# Tuning a nanobody against an IS200/IS605 family transposase

Target, a transposase from a Planctomycetota bacterium (possibly a single domain): MAHTYTRILIHMVFATIERSPLIHAELKPSLHAYMAGTVRNLGPHLYALNGVDDHCHLILDLPPKLALADFANQLKASTTKWVKKEHGADFGWQRGYGAFSMNQESLSRAVRYVETQEEHHKQTTFRDELESFVRLHGMEADPEFIDGEWKRA

Starting binder, a 126-residue nanobody: EVQLVESGGGLVQPGGSLRLSCAASGRTDRINFMAWFRQAPGQEREFVAGINLLFGSTLYADSVRGRFTNSRDNSKNTLYLQMNSLRAEDTAVYYCAAADIYVGGSRHYPGLYLYWGQGTLVTVSS

Predicted structure:
């Protein structure tokens, strides 16, 4: 529609199955390139993508016609298939994800946070980070949800 | 889409300096990271320097740290690479590259970059 304006900025996070360190240094650059390409094909505008050996962060603008859950499912499925094909390895993402909206003024700070993921996680686990984001966005961090929901069903 | 044009390459003696420029035009509103790569004959393209366009932070390969400086003009449409204390090993074709995303530890991977210039030759020889 010519008169529809949206800016739906999302910080999305998700982890490997059981938070296993499956994203090895040799895999990481090509996985991130594949993920970036997949995101472009699905429609969102991607501002940043980074992560460490057990999870990923994305900063993106979500088109209004794309359901967030559909996007997350398609991205995870596509990247899992690609990793298995290219590396022959047992690979998977944990069920679930975190997704947190932001305003335009916060975008540069969010991108910088994603930029520094390697340094940040020298001292902080994904669980600690997710719990902090959940609390920052006014939600209760349920330890059973955070710990239990990341096991492969 | 996005066009990148490099300039400033040439012949220089060891210990000399050159300044490369990369002019970006087109749909640059979605470009968040720009970088210089270089490729010597028979070698893979290697990351030299990069800049995050949202807040201006710069990154360097270890081989050029302290000798090369990455910067941009106030319009943010032109990227510069000031190369000082040049060595024979710096001889290569230098490419400007742009990506719509910033990917931290993967910035060295050419596959993350959507747009590439044609390259400008730098020759360091006595």
């Amino acid at each position: 529609m010519a008169h529809t304006y949206t800016r739906i900025l999302i910080h999305m996070v998700f982890a490997t199955i059981e938070r296993s360190p499956l994203i090895h240094a040799e895999l990481k650059p090509s996985l991130h390139a594949y993920m970036a390409g997949t995101v472009r094909n699905l429609g969102p505008h991607l501002y940043a993508l980074n992560g460490v050996d057990d999870h990923c962060h994305l900063i993106l603008d979500l088109p209004p016609k794309l359901a967030l859950a559909d996007f997350a499912n398609q991205l995870k499925a596509s990247t899992t298939k690609w990793v298995k094909k290219e590396h022959g390895a047992d690979f998977g993402w944990q069920r679930g994800y975190g997704a947190f909206s932001m305003n335009q003024e916060s975008l540069s700070r969010a991108v910088r946070y994603v930029e520094t993921q390697e340094e940040h996680h020298k001292q902080t686990t994904f669980r600690d980070e997710l719990e902090s984001f959940v609390r920052l966005h006014g939600m209760e961090a349920d330890p059973e949800f955070i710990d239990g929901e990341w096991k492969r069903a | 889409e996005v066009q990148l044009v490099e300039s400033g390459g040439g012949l220089v003696q060891p210990g000399g300096s050159l300044r490369l420029s990369c002019a970006a035009s087109g749909r640059t509103d979605r470009i968040n990271f720009m970088a210089w790569f270089r490729q010597a004959p028979g070698q893979e393209r290697e990351f030299v320097a990069g800049i995050n366009l949202l807040f201006g932070s710069t990154l360097y390969a270890d081989s050029v740290r302290g000798r090369f400086t990455n910067s941009r003009d106030n319009s943010k449409n032109t990227l510069y690479l000031q190369m000082n204390s040049l060595r024979a090993e710096d001889t290569a074709v230098y490419y400007c590259a742009a990506a719509d995303i910033y990917v931290g530890g993967s910035r060295h991977y050419p596959g993350l970059y959507l747009y590439w210039g044609q390259g400008t030759l730098v020759t360091v020889s006595s």

The site on the target combines a strand, His45 to Asn50, with two helical patches. One presents Lys28, Pro29, Ser30, His32, Ala33, Ala36 and Arg40, and the other Ser108, Val111, Arg112, Glu115 and Glu118.

Every structure and every verdict on binding here comes from computation, not experiment. Residues are numbered sequentially along each chain, without an antibody numbering scheme. Each step makes substitutions in the current lead, the best binder so far, and is compared with it. We begin with the starting design, which the model cannot place on the target with confidence.

## 1. What does p.Tyr109Glu do in CDR3?

Result: The variant is predicted to bind more weakly and is dropped. An aromatic ring in the third binding loop gives way to a negative charge. Neither version docks convincingly, so contacts cannot explain the difference.

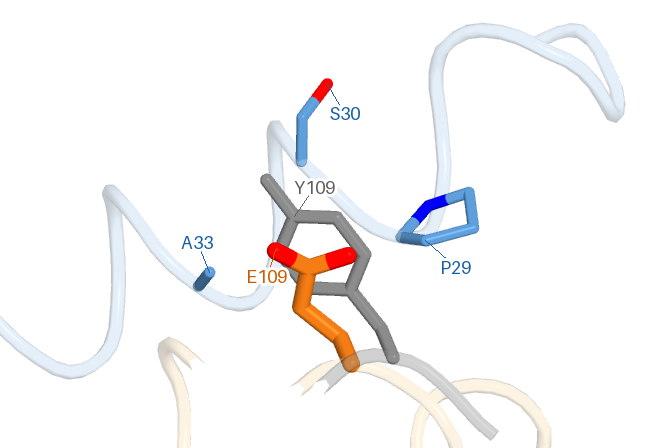
Binder p.Tyr109Glu with target Pro29, Ser30 and Ala33; in close-ups the old side chain is gray, the new one orange and the target's residues blue. The close-ups each come from a single predicted structure, whose polar contacts are dashed; a bond that most other predictions lack is treated as absent in the text.

## 2. How does p.Gly104Gln fare in the same loop?

Result: It is predicted to bind worse, so glycine stays. Glutamine adds a polar side chain and restricts the backbone, but the placement remains too uncertain to tell whether either matters.

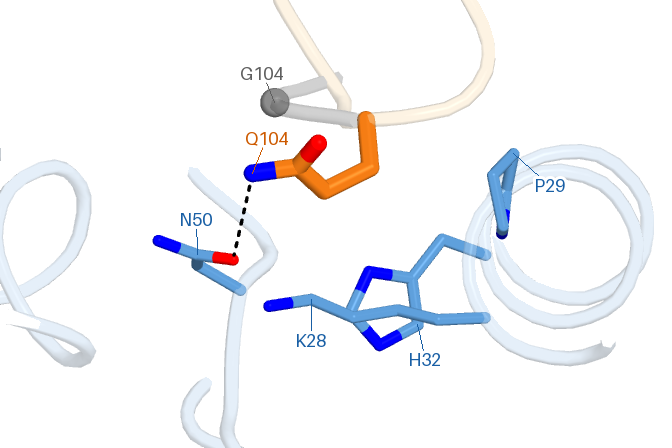
Binder p.Gly104Gln with target Lys28, Pro29, His32 and Asn50, the old binder overlaid on the new pose.

## 3. What happens when p.Tyr102Arg adds a positive charge?

Result: Weaker binding is predicted, and the starting design remains the current lead. Trading this CDR3 ring for a long, flexible cation yields no reliable interface to interpret.

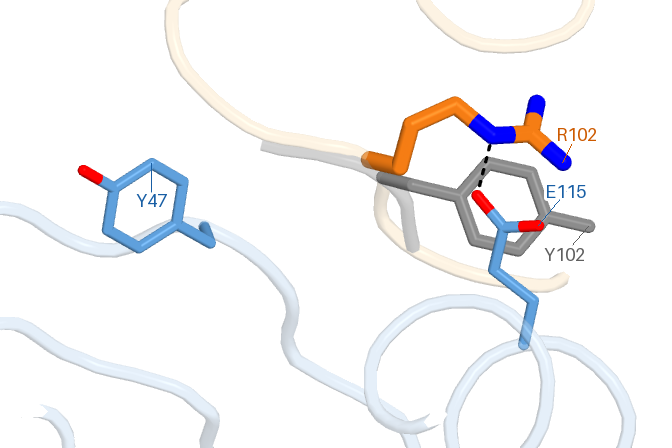
Binder p.Tyr102Arg with target Tyr47 and Glu115.

## 4. What do p.Val103Leu and p.Gly104Tyr do together?

Result: The pair is predicted to be damaging and is discarded. Both substitutions add bulk to CDR3. The binding mode stays unresolved, and their effects cannot be separated.

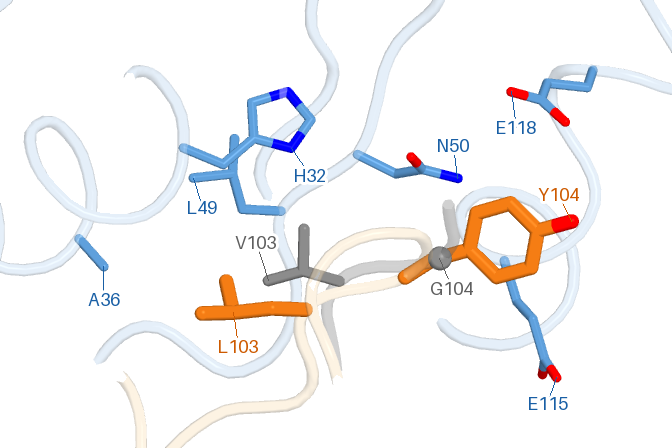
Binder p.Val103Leu and p.Gly104Tyr with target His32, Ala36, Leu49, Asn50, Glu115 and Glu118.

## 5. How does CDR3 respond to p.Ile101Val and p.Gly105Asn?

Result: This variant is predicted to bind far more tightly and becomes the current lead.

A well-defined pose now appears. Binder Val101 rests against the target strand at Leu46, Tyr47 and Ala48, while binder Asn105 touches and hydrogen-bonds to target Glu118. The shorter hydrophobic side chain may let the loop approach the strand, and the amide offers a donor that glycine lacks. Because the substitutions arrive together, neither can claim the gain alone.

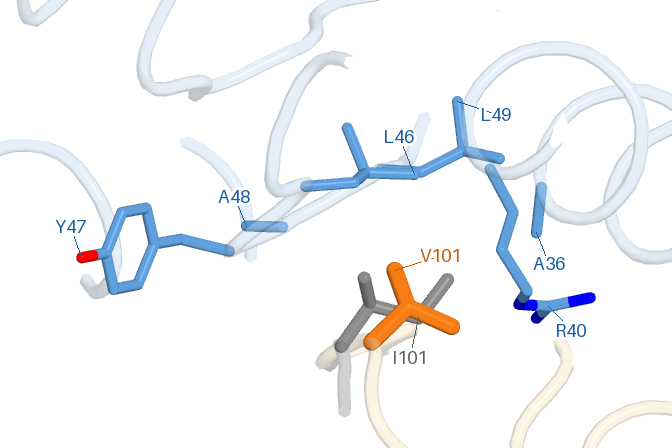
Binder p.Ile101Val with target Ala36, Arg40 and Leu46 to Leu49.

## 6. What follows from p.Asp100Phe with p.Tyr109His?

Result: The combination is predicted to bind much worse and is set aside.

In the current lead, binder Asp100 forms a salt bridge with target Arg40, and binder Tyr109 lies against target Pro29, Ser30 and Ala33. Phenylalanine cannot supply the charge, and histidine offers a smaller, more polar ring. Either change could explain why the variant no longer docks reliably.

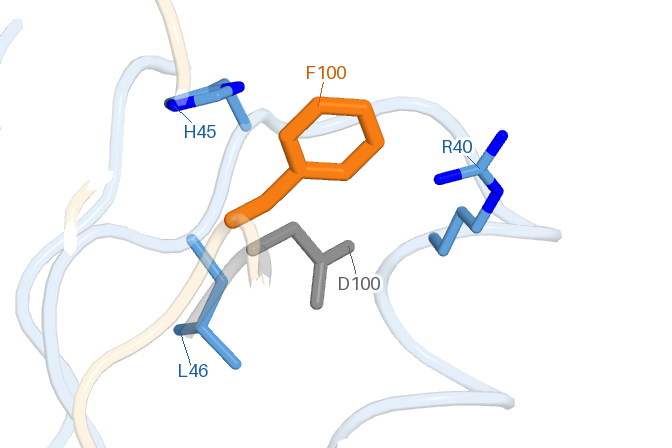
Binder p.Asp100Phe with target Arg40, His45 and Leu46.

## 7. What is the effect of p.Leu54Ser in CDR2?

Result: The substitution is predicted to be damaging, and leucine is kept. Binder Leu54 leans on target Val111, whereas serine makes no lasting contact. A short, polar side chain probably leaves that hydrophobic spot uncovered.

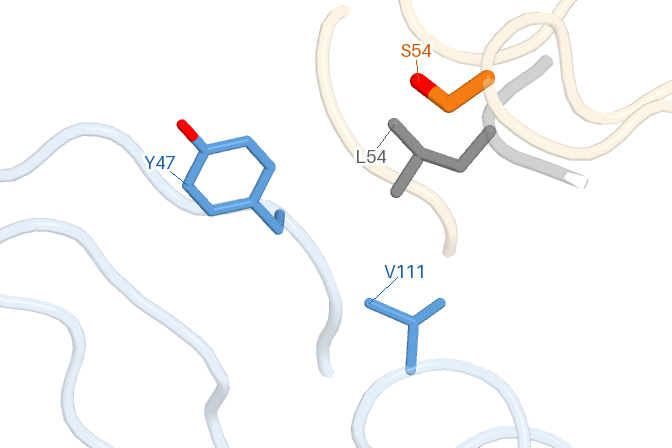
Binder p.Leu54Ser with target Tyr47 and Val111.

## 8. Where do p.Val101Ile and p.Asn105Pro take the design?

Result: Far weaker binding is predicted, so Val101 and Asn105 stay.

The pose becomes uncertain again. Isoleucine restores the extra carbon where binder Val101 meets the target strand. Proline stiffens the loop and cannot donate the hydrogen bond that binder Asn105 gives target Glu118. This echoes step 5, again without separating the two positions.

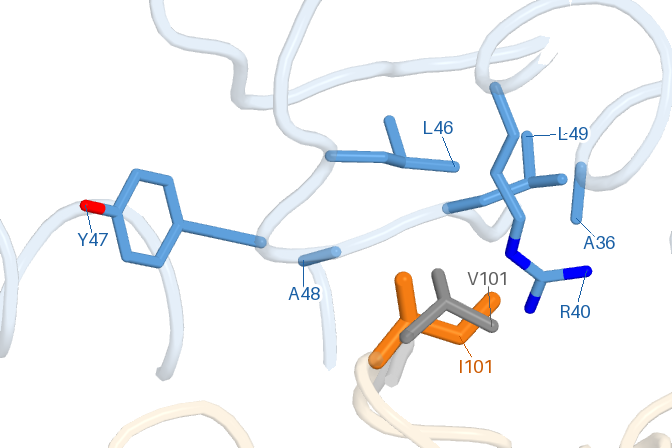
Binder p.Val101Ile with target Ala36, Arg40 and Leu46 to Leu49.

## 9. How does p.Asn105Ser compare?

Result: Serine is predicted to bind better, and this variant takes over as the current lead.

Binder Ser105 keeps the hydrogen bond to target Glu118, adds one to Lys28 and forms a backbone hydrogen bond with Asn50. A compact hydroxyl can both donate and accept, which plausibly suits a spot between opposite charges. The gain comes even though binder Val103 loses touch with target His32.

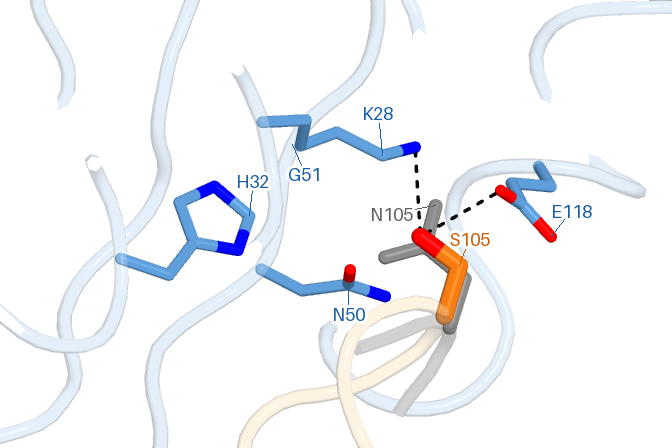
Binder p.Asn105Ser with target Lys28, His32, Asn50, Gly51 and Glu118.

## 10. What does p.Leu54Trp do in CDR2?

Result: The variant is predicted to bind more weakly and is not kept.

In the current lead, binder Leu54 only grazes target Tyr47. Tryptophan spreads across target Tyr47, Leu107, Ser108 and Val111, and binder Val103 regains target His32. These added contacts do not explain the decline. With serine also behind leucine, a medium-sized hydrophobic residue seems the best fit of those tried.

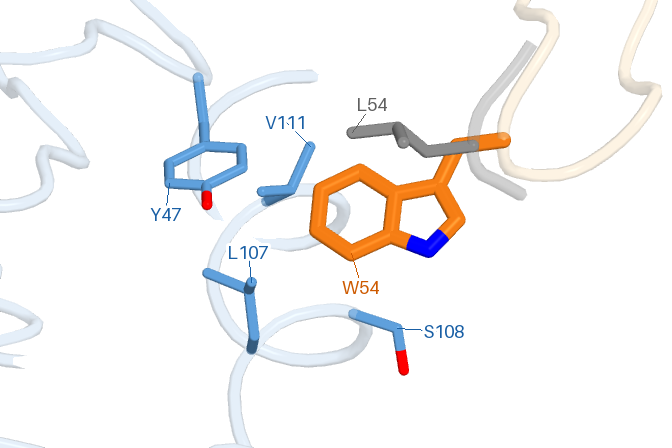
Binder p.Leu54Trp with target Tyr47, Leu107, Ser108 and Val111.

## 11. How does p.Tyr102Arg behave in the current lead?

Result: Here it is predicted to bind far worse, and it is dropped.

Binder Tyr102 makes backbone-to-backbone hydrogen bonds with target Tyr47 and Leu49, much as neighboring strands pair in a sheet, and rests against target Glu115. Arginine might look like a partner for that glutamate, yet no dependable pose survives. Its long, charged side chain may be hard to accommodate where the backbones meet.

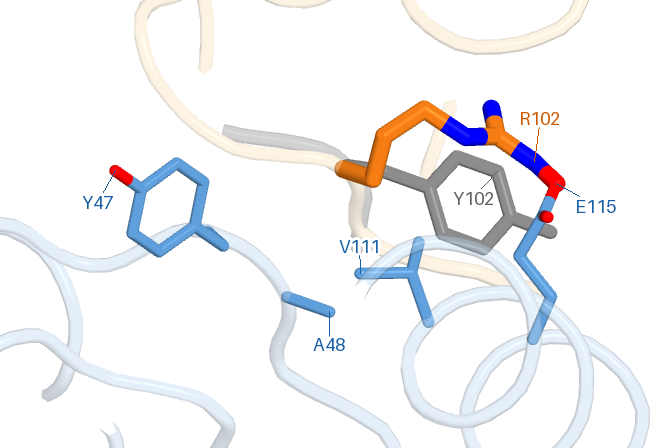
Binder p.Tyr102Arg with target Tyr47, Ala48, Val111 and Glu115.

## 12. What changes with p.Val103Ser in CDR3?

Result: The substitution is predicted to be severely damaging, so valine remains.

Binder Val103 sits against target Leu49, while serine hydrogen-bonds to that residue's backbone instead. Nearby, binder Ser105 loses its hydrogen bonds to target Lys28, Asn50 and Glu118, now merely touching Lys28 and bonding to His32. Binder Ser106 gains a bond to the backbone of target Pro29. Valine probably holds the loop in a position that the new polar contacts cannot make up for.

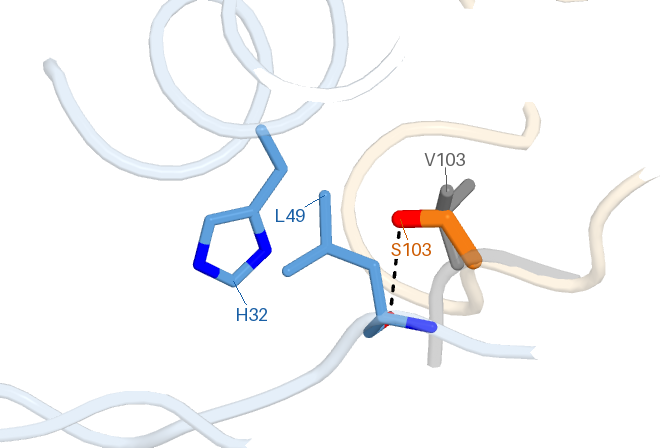
Binder p.Val103Ser with target His32 and Leu49.

## 13. What does p.Tyr102Val do beside the target strand?

Result: Much tighter binding is predicted, making this the current lead.

Binder Val102 preserves the backbone pairing with target Tyr47 and Leu49 and the contact with Glu115, and also nestles against target Ala48 and Val111. Binder Val101 trades target Tyr47 for Leu49, and binder Ser105 gives up its backbone bond to target Asn50. Valine is compact and β-branched, a shape that favors strands, so it probably fits here better than tyrosine or arginine.

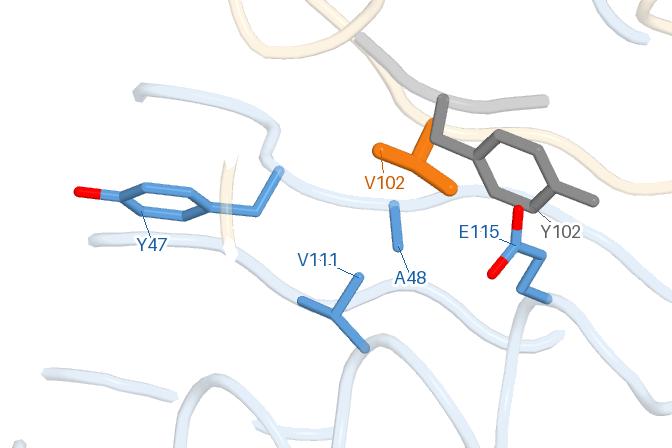
Binder p.Tyr102Val with target Tyr47, Ala48, Val111 and Glu115.

## 14. How do p.Tyr109Arg and p.Gly111Asp play out in CDR3?

Result: Together they are predicted to bind much more weakly, and neither is kept.

Binder Tyr109 covers target Pro29, Ser30 and Ala33, and binder Gly111 just brushes that alanine. With the substitutions, the model loses confidence in the placement. Charges may be poorly suited to this uncharged patch, though either substitution could be responsible.

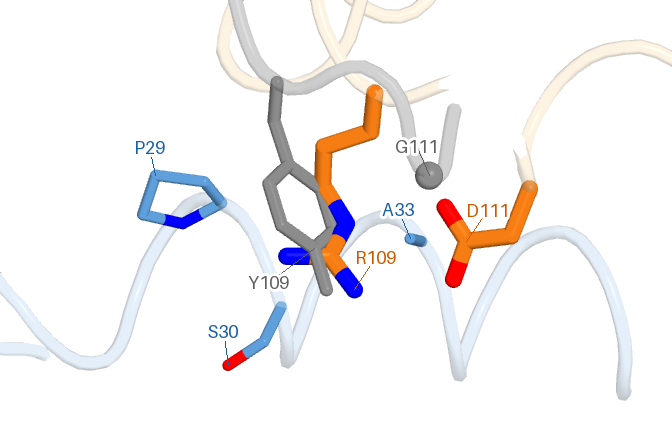
Binder p.Tyr109Arg and p.Gly111Asp with target Pro29, Ser30 and Ala33.

## 15. What comes of p.Val102Phe with p.Leu114Pro?

Result: The pair is predicted to be highly damaging, leaving the current lead in place.

Binder Phe102 keeps the backbone bond to target Leu49 but not to Tyr47. It touches target Asn50 and Glu115, leaving Ala48 and Val111. Binder Pro114 loses leucine's contact with target Arg40.

The other loops adjust too. Binder Leu54 moves from target Val111 to Tyr47, and binder Phe55 from target Arg112 to Leu107. Binder Ser57 gains a hydrogen bond to target Glu115, while binder Arg30 leaves target His45. The bulky ring may disturb the strand pairing, but the proline could equally contribute.

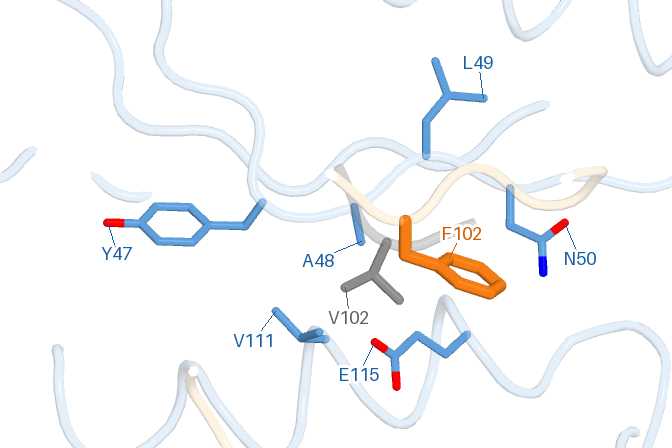
Binder p.Val102Phe with target Tyr47 to Asn50, Val111 and Glu115.

## The best design

The design from step 13 comes out on top. It carries p.Ile101Val, p.Tyr102Val and p.Gly105Ser, has a confidently modelled interface and is predicted to bind far more tightly than the start.

Final binder: EVQLVESGGGLVQPGGSLRLSCAASGRTDRINFMAWFRQAPGQEREFVAGINLLFGSTLYADSVRGRFTNSRDNSKNTLYLQMNSLRAEDTAVYYCAAADVVVGSSRHYPGLYLYWGQGTLVTVSS

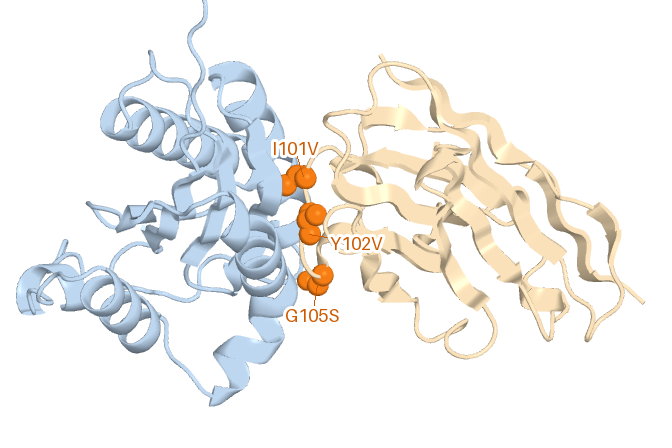
The whole final complex, with the target pale blue, the binder pale orange and side chains that differ from the start as orange spheres.

## What this target wants from a binder

The predictions favor a CDR3 that pairs with the target strand through compact hydrophobic residues. Valines at binder positions 101 to 103 form this core, with the backbone of 102 bonded to target Tyr47 and Leu49. Binder position 105 does best with a small hydroxyl side chain linking target Lys28 and Glu118.

Around the core, the favored design pairs binder Asp100 with target Arg40, rests binder Leu114 on that arginine and lays binder Tyr109 over target Pro29, Ser30 and Ala33. In the docked designs, these positions change only in double substitutions, so their individual worth is uncertain. In CDR2, leucine is preferred at 54, beside target Val111. Binder Phe55 on the same helix and binder Asn52, hydrogen-bonded to target Glu115, also contribute contacts but are never varied.

The predictions argue against large or charged side chains at binder position 102, serine at 103, and either serine or tryptophan at 54. On this surface, additional contacts alone do not guarantee better predicted binding.